The surface this binder covers is a patch of β-strands bordered by loops rich in lysine and tryptophan. It belongs to a YdhG-like domain-containing protein from Actinomycetes, and the binder is a helical minibinder of 64 residues. Every structure and outcome here comes from a prediction model, not from a laboratory measurement.

The target sequence is: MSAYDQWLAEVPSELKRQKLTEILQWIQRSYPDLTVEIKWKQPMFIDPEGHFIIAFSYSKPNILVAPEGYLIEQFSEKIIAAGYSHGKKLMRIGDNQAVDYDLLSDFIETNLKVRKGTVGFWHKS

The starting design is: MVNAYDMPVQELLFYLALQGPKAEENPEIFREAYRILREGGKEALIDFVRARGLQELFELDVED

Here is the predicted structure of the unmutated complex.
């Protein structure tokens, strides 16, 4: 009954689907004020003020995590220490890697804090 | 810039979805780019970006 149920059903790998399901449900339990919507065919979590907070996707070998580019830059050392690679705007969790939920909390809580009281869906530098 | 040749299609789709204010300011061209990538693949997107000079807008390097 969640906005992302159909999206999850389309994930081709059972392992990847289970990991994504666990992540998305964990966010809803841990941050119940966030709303999830499918935008650009991706699940995106949005705060009560209408700000983008974090989004998810996948590739053949990875789960993809996008907290916004400025947070990738800010947390680059923690991302690498967790064993993950990243680009400019996304972090990759391999199928064989455990999900670092403390890092996900860092992304979500920092974006919520930075965005509080601002205007616009996306962060502006 | 990221190099489009270095990214798999699924990452490139996500990258386009995450362009932020640029996509809000340029909704039709970003929607077109997304469609071209989804339907025509990476080479089609690269050709579109190069032909229209959109490297700065999409923050994509399209030289191999």
């Amino acid at each position: 009954m969640s906005a992302y149920d159909q999206w999850l059903a389309e994930v081709p790998s059972e392992l990847k689907r289970q990991k994504l399901t666990e992540i998305l449900q964990w966010i809803q339990r841990s941050y119940p004020d966030l709303t999830v919507e499918i935008k650009w065919k991706q699940p995106m979590f949005i705060d009560p003020e209408g700000h983008f907070i974090i989004a998810f996707s996948y590739s053949k070998p990875n789960i993809l995590v996008a907290p916004e580019g400025y947070l990738i830059e800010q947390f680059s050392e923690k991302i690498i220490a967790a064993g993950y690679s990243h680009g400019k705007k996304l972090m990759r969790i391999g199928d064989n890697q455990a999900v670092d939920y403390d890092l996900l909390s860092d992304f979500i809580e920092t974006n919520l804090k930075v965005r509080k009281g601002t205007v616009g869906f996306w962060h502006k530098s | 810039m990221v190099n489009a040749y270095d990214m798999p299609v699924q990452e490139l789709l996500f990258y386009l979805a995450l362009q932020g204010p640029k996509a809000e300011e340029n909704p039709e061209i970003f929607r077109e780019a997304y469609r071209i990538l989804r339907e025509g693949g990476k080479e089609a997107l690269i050709d579109f970006v190069r032909a229209r000079g959109l490297q700065e807008l999409f923050e994509l390097d399209v030289e191999d």

The binder's first helix lies across the strands, while its second and third helices meet the loops. Each trial mutates the parent, meaning the best design so far, and the mutation is carried forward only if it improves on that parent.

## Trial 1: Y34L

Can leucine stand in for a tyrosine? Tyr34, in the binder's third helix, packs against the target's Trp40 and hydrogen-bonds to its backbone. Y34L is expected to reduce affinity. Leucine still touches Trp40 but has no hydroxyl, and the missing hydrogen bond is the likely cost.

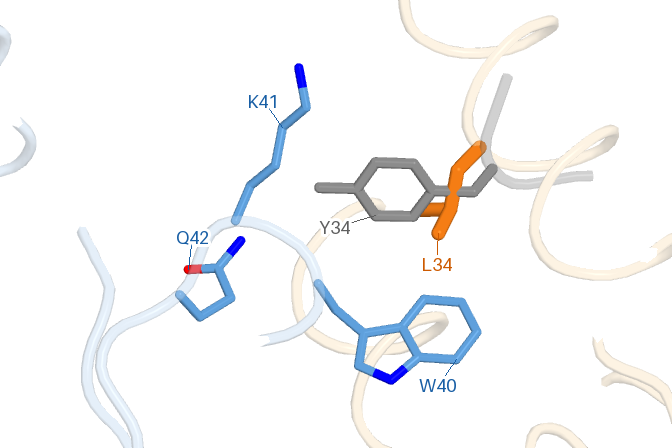
Y34L near the target's Trp40, Lys41 and Gln42, with the old side chain gray, the new one orange and target residues blue. Each close-up shows one of several predicted models, with close polar atoms joined by dashes; only those that persist from model to model count as bonds in the text.

## Trial 2: G20E

What does an acid do just after the first helix? The binder's loop residue Gly20 only grazes the target's Trp122. G20E brings a large predicted loss, and the variant cannot be placed on the target with confidence. The loop may need glycine's small size or flexible backbone.

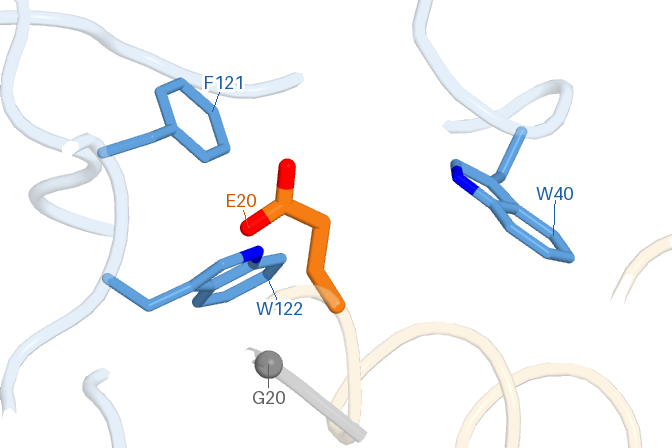
G20E laid onto the parent's pose, near the target's Trp40, Phe121 and Trp122.

## Trial 3: A17L

How does a larger side chain fare at binder position 17? Ala17, in the first helix, rests on the target's Trp40. With A17L, predicted affinity decreases. Leucine also reaches the target's Gln42 and Met44, but the binder's Phe14 loses target Leu90, and its Leu18 loses target Trp122. The bulk probably nudges the helix out of its seat.

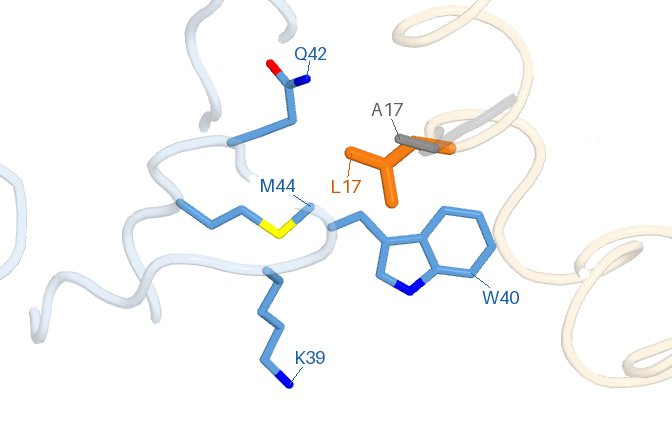
A17L with the target's Lys39, Trp40, Gln42 and Met44.

## Trial 4: F30Y

Does an added hydroxyl matter on the third helix? The binder's Phe30 sits at the edge of the target's Trp40. F30Y leaves predicted affinity about the same. Tyrosine does pack against Trp40, but the contact seems too peripheral to count, and Phe30 stays.

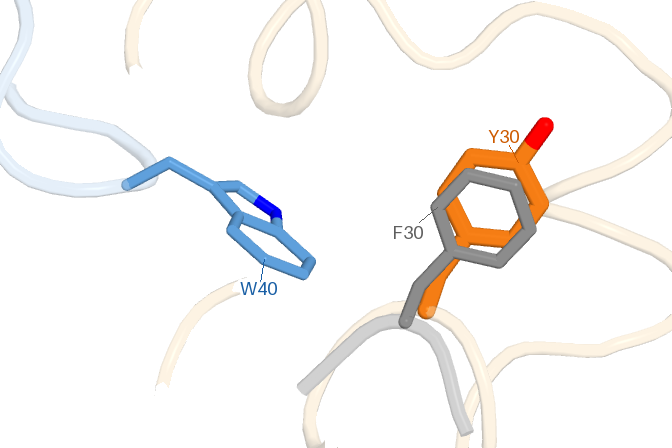
F30Y beside the target's Trp40.

## Trial 5: G20K

What about a positive charge at binder position 20? G20K replaces the glycine that brushes the target's Trp122, and it is computed to be strongly unfavorable.

Lysine forms a salt bridge with the target's Glu37 and touches its Lys39, Met44 and Phe121. The binder shifts, however, gaining some contacts while its Glu11, Glu24 and Arg38 lose their packing on the target's Arg92, Trp122 and Lys41, respectively. Since both charges fare badly, giving up glycine is the likelier problem.

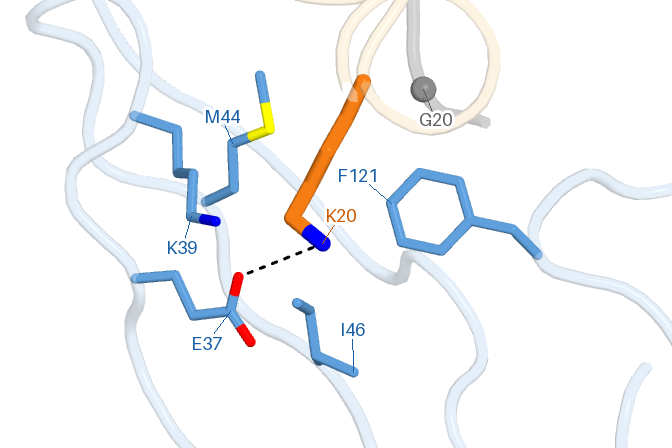
G20K with the target's Glu37, Lys39, Met44 and Phe121, the old binder laid onto the new pose.

## Trial 6: V2E

How does a charge near the binder's N-terminus play out? Val2 makes only glancing contact with the target's Lys88. V2E is expected to enhance affinity and is carried forward. Glutamate packs against the target's Gly87 and Lys88 and hydrogen-bonds to the Lys88 backbone. This plausibly anchors the binder's tip, and an acid should suit so basic a loop.

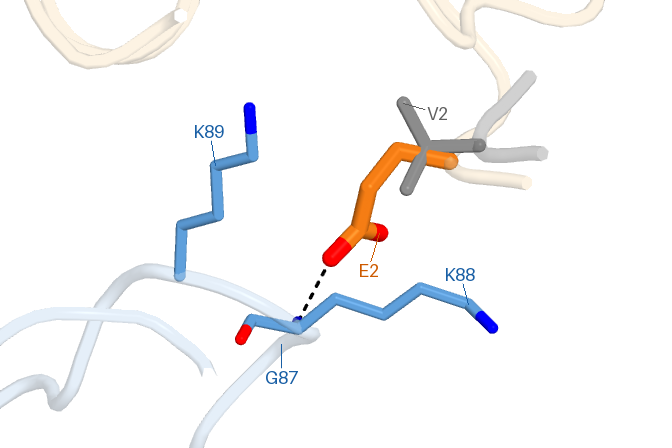
V2E with the target's Gly87, Lys88 and Lys89.

## Trial 7: E59D

Does the length of an acid matter? In the new parent, the binder's loop residue Glu59 forms a salt bridge with the target's Lys89. E59D makes no appreciable difference to predicted affinity and is not kept. Aspartate pairs with the target's Lys88 instead, apparently an even trade.

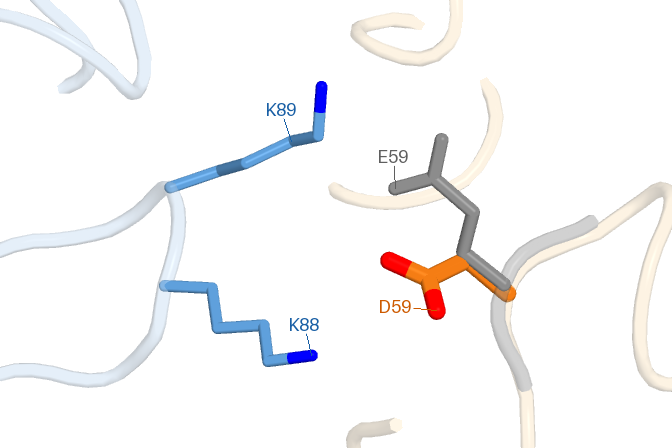
E59D beside the target's Lys88 and Lys89.

## Trial 8: Q10L

Is a hydrophobic residue suited to the start of the first helix? The binder's Gln10 lies against the target's Tyr58 and Ser59. Predicted affinity decreases sharply with Q10L, and no reliable pose emerges. This edge of the site may need a polar partner, though there are no modelled contacts to confirm that.

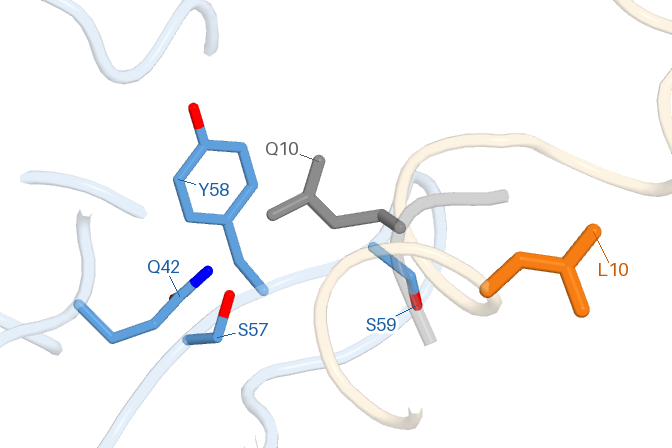
Q10L laid onto the parent's pose, near the target's Gln42, Ser57, Tyr58 and Ser59.

## Trial 9: Y34P

What does proline do in the third helix? Y34P replaces the binder tyrosine that packs on and hydrogen-bonds to the target's Trp40. The result is a large predicted loss.

Proline makes no lasting target contact. The binder's Glu24 and Asp61 pick up contacts, but its Glu2 loses the hydrogen bond to target Lys88. Like leucine, proline cannot supply tyrosine's hydrogen bond, and it probably distorts the helix too.

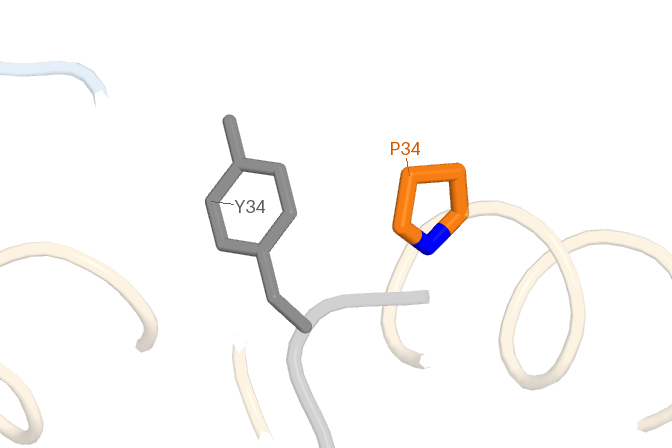
Y34P with the old binder laid onto the new pose and no target residue near enough to draw.

## Trial 10: G20F

Can an aromatic ring fit at binder position 20? Gly20 has no side chain and hardly meets the target's Trp122. G20F is computed to be unfavorable, though less so than the charged replacements. Phenylalanine packs against the target's Lys39, Trp40, Phe121 and Trp122, which may partly repay the cost of losing glycine.

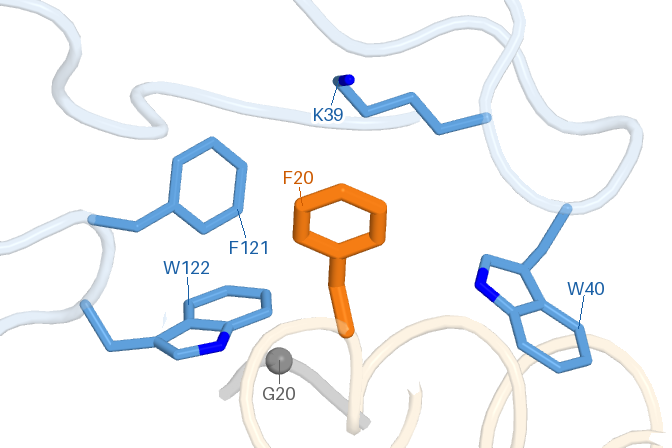
G20F with the target's Lys39, Trp40, Phe121 and Trp122, the old binder laid onto the new pose.

## Trial 11: E59Q

What is the charge at binder position 59 worth? E59Q neutralizes the glutamate paired with the target's Lys89. Predicted affinity is essentially unchanged, so Glu59 remains. Glutamine holds no steady contact, suggesting that the salt bridge contributes little in this parent.

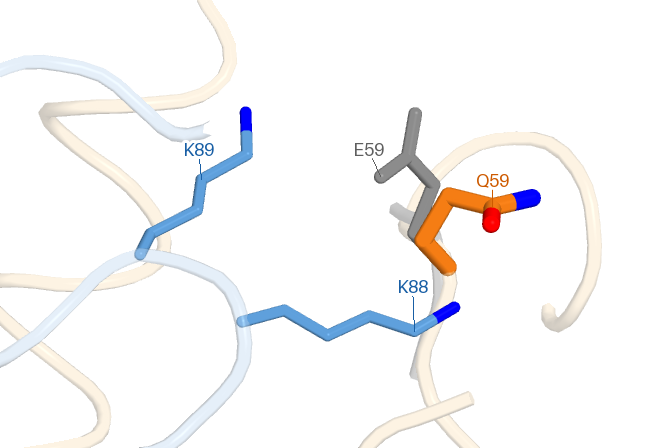
E59Q near the target's Lys88 and Lys89.

## Trial 12: A17P

How does proline behave late in the first helix? A17P replaces the binder alanine resting on the target's Trp40. Predicted affinity increases, and this variant becomes the parent.

Proline keeps the Trp40 contact. Elsewhere, the binder's Phe14 gains target Val65, Gln19 gains target Lys89, and Arg31 gains target Trp40. More compact than leucine, proline may reshape the end of the helix so that its neighbors settle closer.

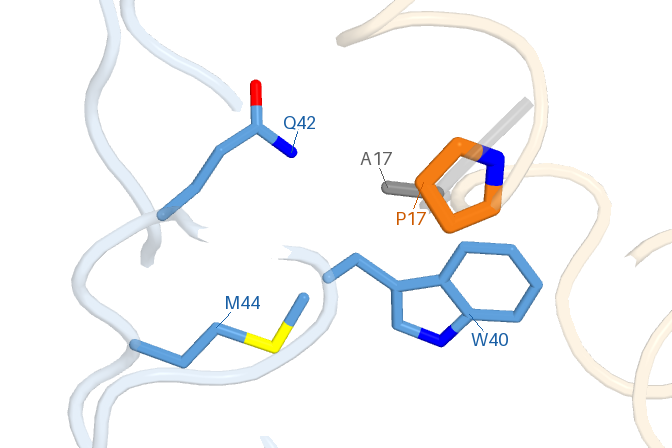
A17P with the target's Trp40, Gln42 and Met44.

## Trial 13: F14I

Is the ring at binder position 14 replaceable? Phe14 spreads over the target's Gln42, Ala55, Phe56, Ser57, Leu64, Val65, Ala66 and Leu90. F14I is expected to reduce affinity greatly. Isoleucine retains only Gln42, Ser57 and Leu90, while the binder's Arg31 and Arg38 lose their packing on the target's Trp40 and Lys41. A short, branched side chain apparently cannot fill this space.

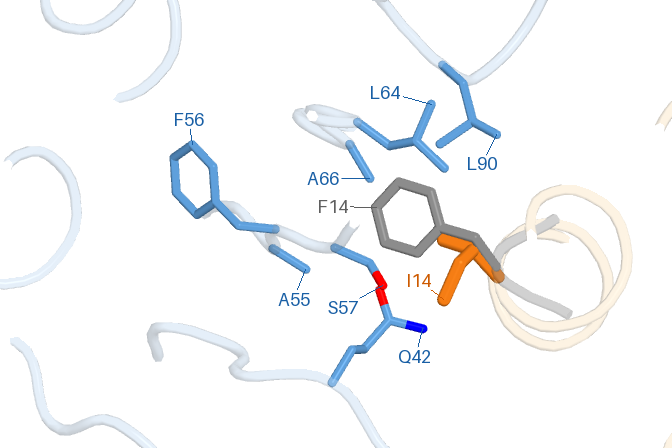
F14I among the target's Gln42, Ala55, Phe56, Ser57, Leu64, Ala66 and Leu90.

## Trial 14: L18K

What happens with a charge one helical turn further on? The binder's Leu18 nestles against the target's Ala66, Lys89 and Trp122. L18K is computed to be highly unfavorable, leaving the pose uncertain. Lysine would put a positive charge into a largely nonpolar spot beside another lysine, which probably explains the loss.

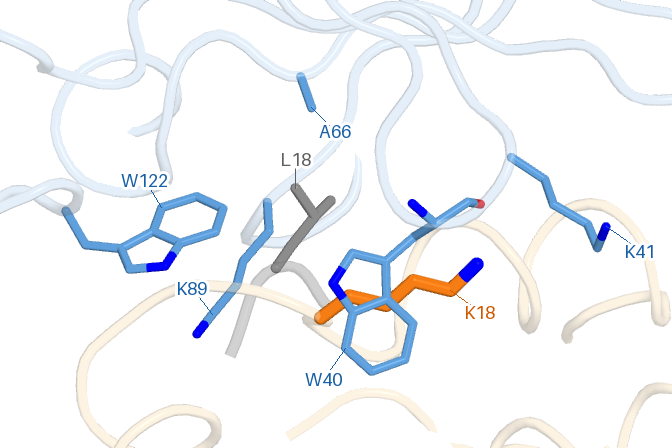
L18K laid onto the parent's pose, near the target's Trp40, Lys41, Ala66, Lys89 and Trp122.

## Trial 15: M7L

What does a conservative swap do just before the first helix? The binder's Met7 only skims the target's Leu90. M7L gives a large predicted loss. Leucine grazes the target's Arg92 instead, while the binder's Gln19 loses target Lys89 and its Pro21 loses target Trp122. The slight contacts at position 7 itself do not explain so large an effect.

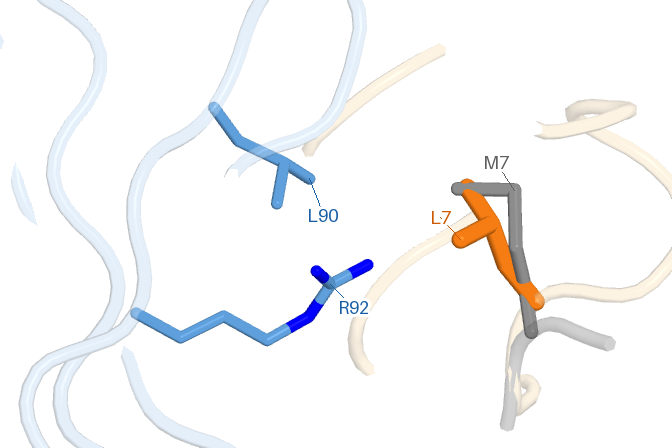
M7L near the target's Leu90 and Arg92.

## Trial 16: E59D

How does the shorter acid fare in a parent carrying Pro17? The binder's Glu59 still pairs with the target's Lys89. This time E59D yields a predicted gain and is kept. Aspartate again bridges to target Lys88, and the binder's Gln19 gives up a hydrogen bond to target Lys89. The contacts do not show why the same swap now helps, but its value may depend on the parent.

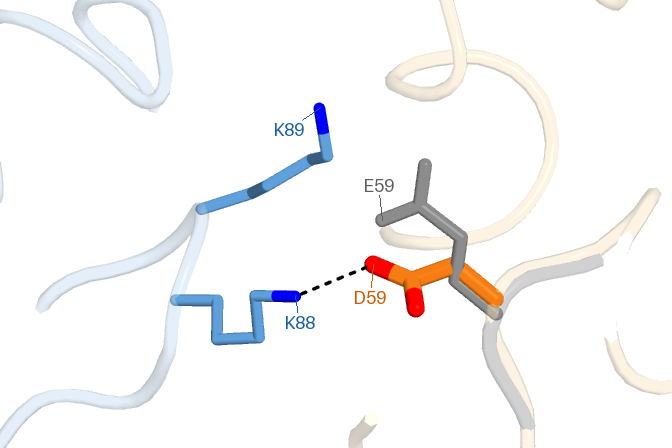
E59D in the Pro17 parent, beside the target's Lys88 and Lys89.

## What the predictions favor

The best design is V2E/A17P/E59D, with a confidently modelled interface and a large predicted gain in affinity over the start.

Its sequence is: MENAYDMPVQELLFYLPLQGPKAEENPEIFREAYRILREGGKEALIDFVRARGLQELFDLDVED

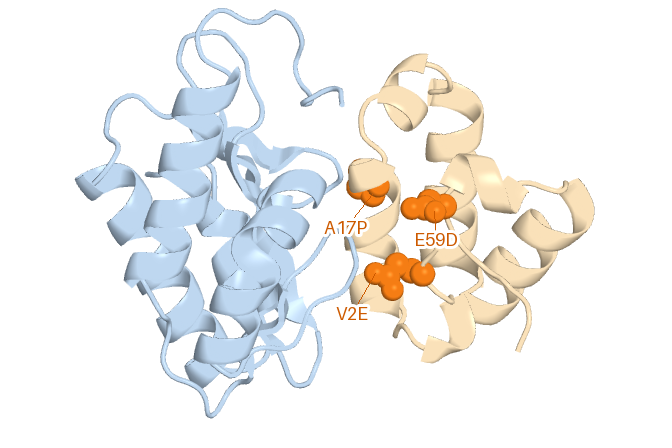
The final complex, with the target pale blue, the binder pale orange and the mutated side chains as orange spheres.

The predictions favor a binder whose first helix lays an aromatic Phe14 on the target's strands and a nonpolar Leu18 against the target's Ala66 and Trp122, with a polar Gln10 beside target Ser59. The target's Trp40 is best met by a compact Pro17 and by Tyr34, which offers both packing and a hydrogen bond. Around the target's Lys88, the predictions favor the binder's acidic Glu2 and, more conditionally, Asp59.

They argue against bulk at binder position 17, a positive charge at 18, and leucine or proline at 34. Gly20 and Met7 are best left alone even though they scarcely touch the target. Extra contacts are no guarantee of a predicted gain, especially when they displace those already holding the binder in place.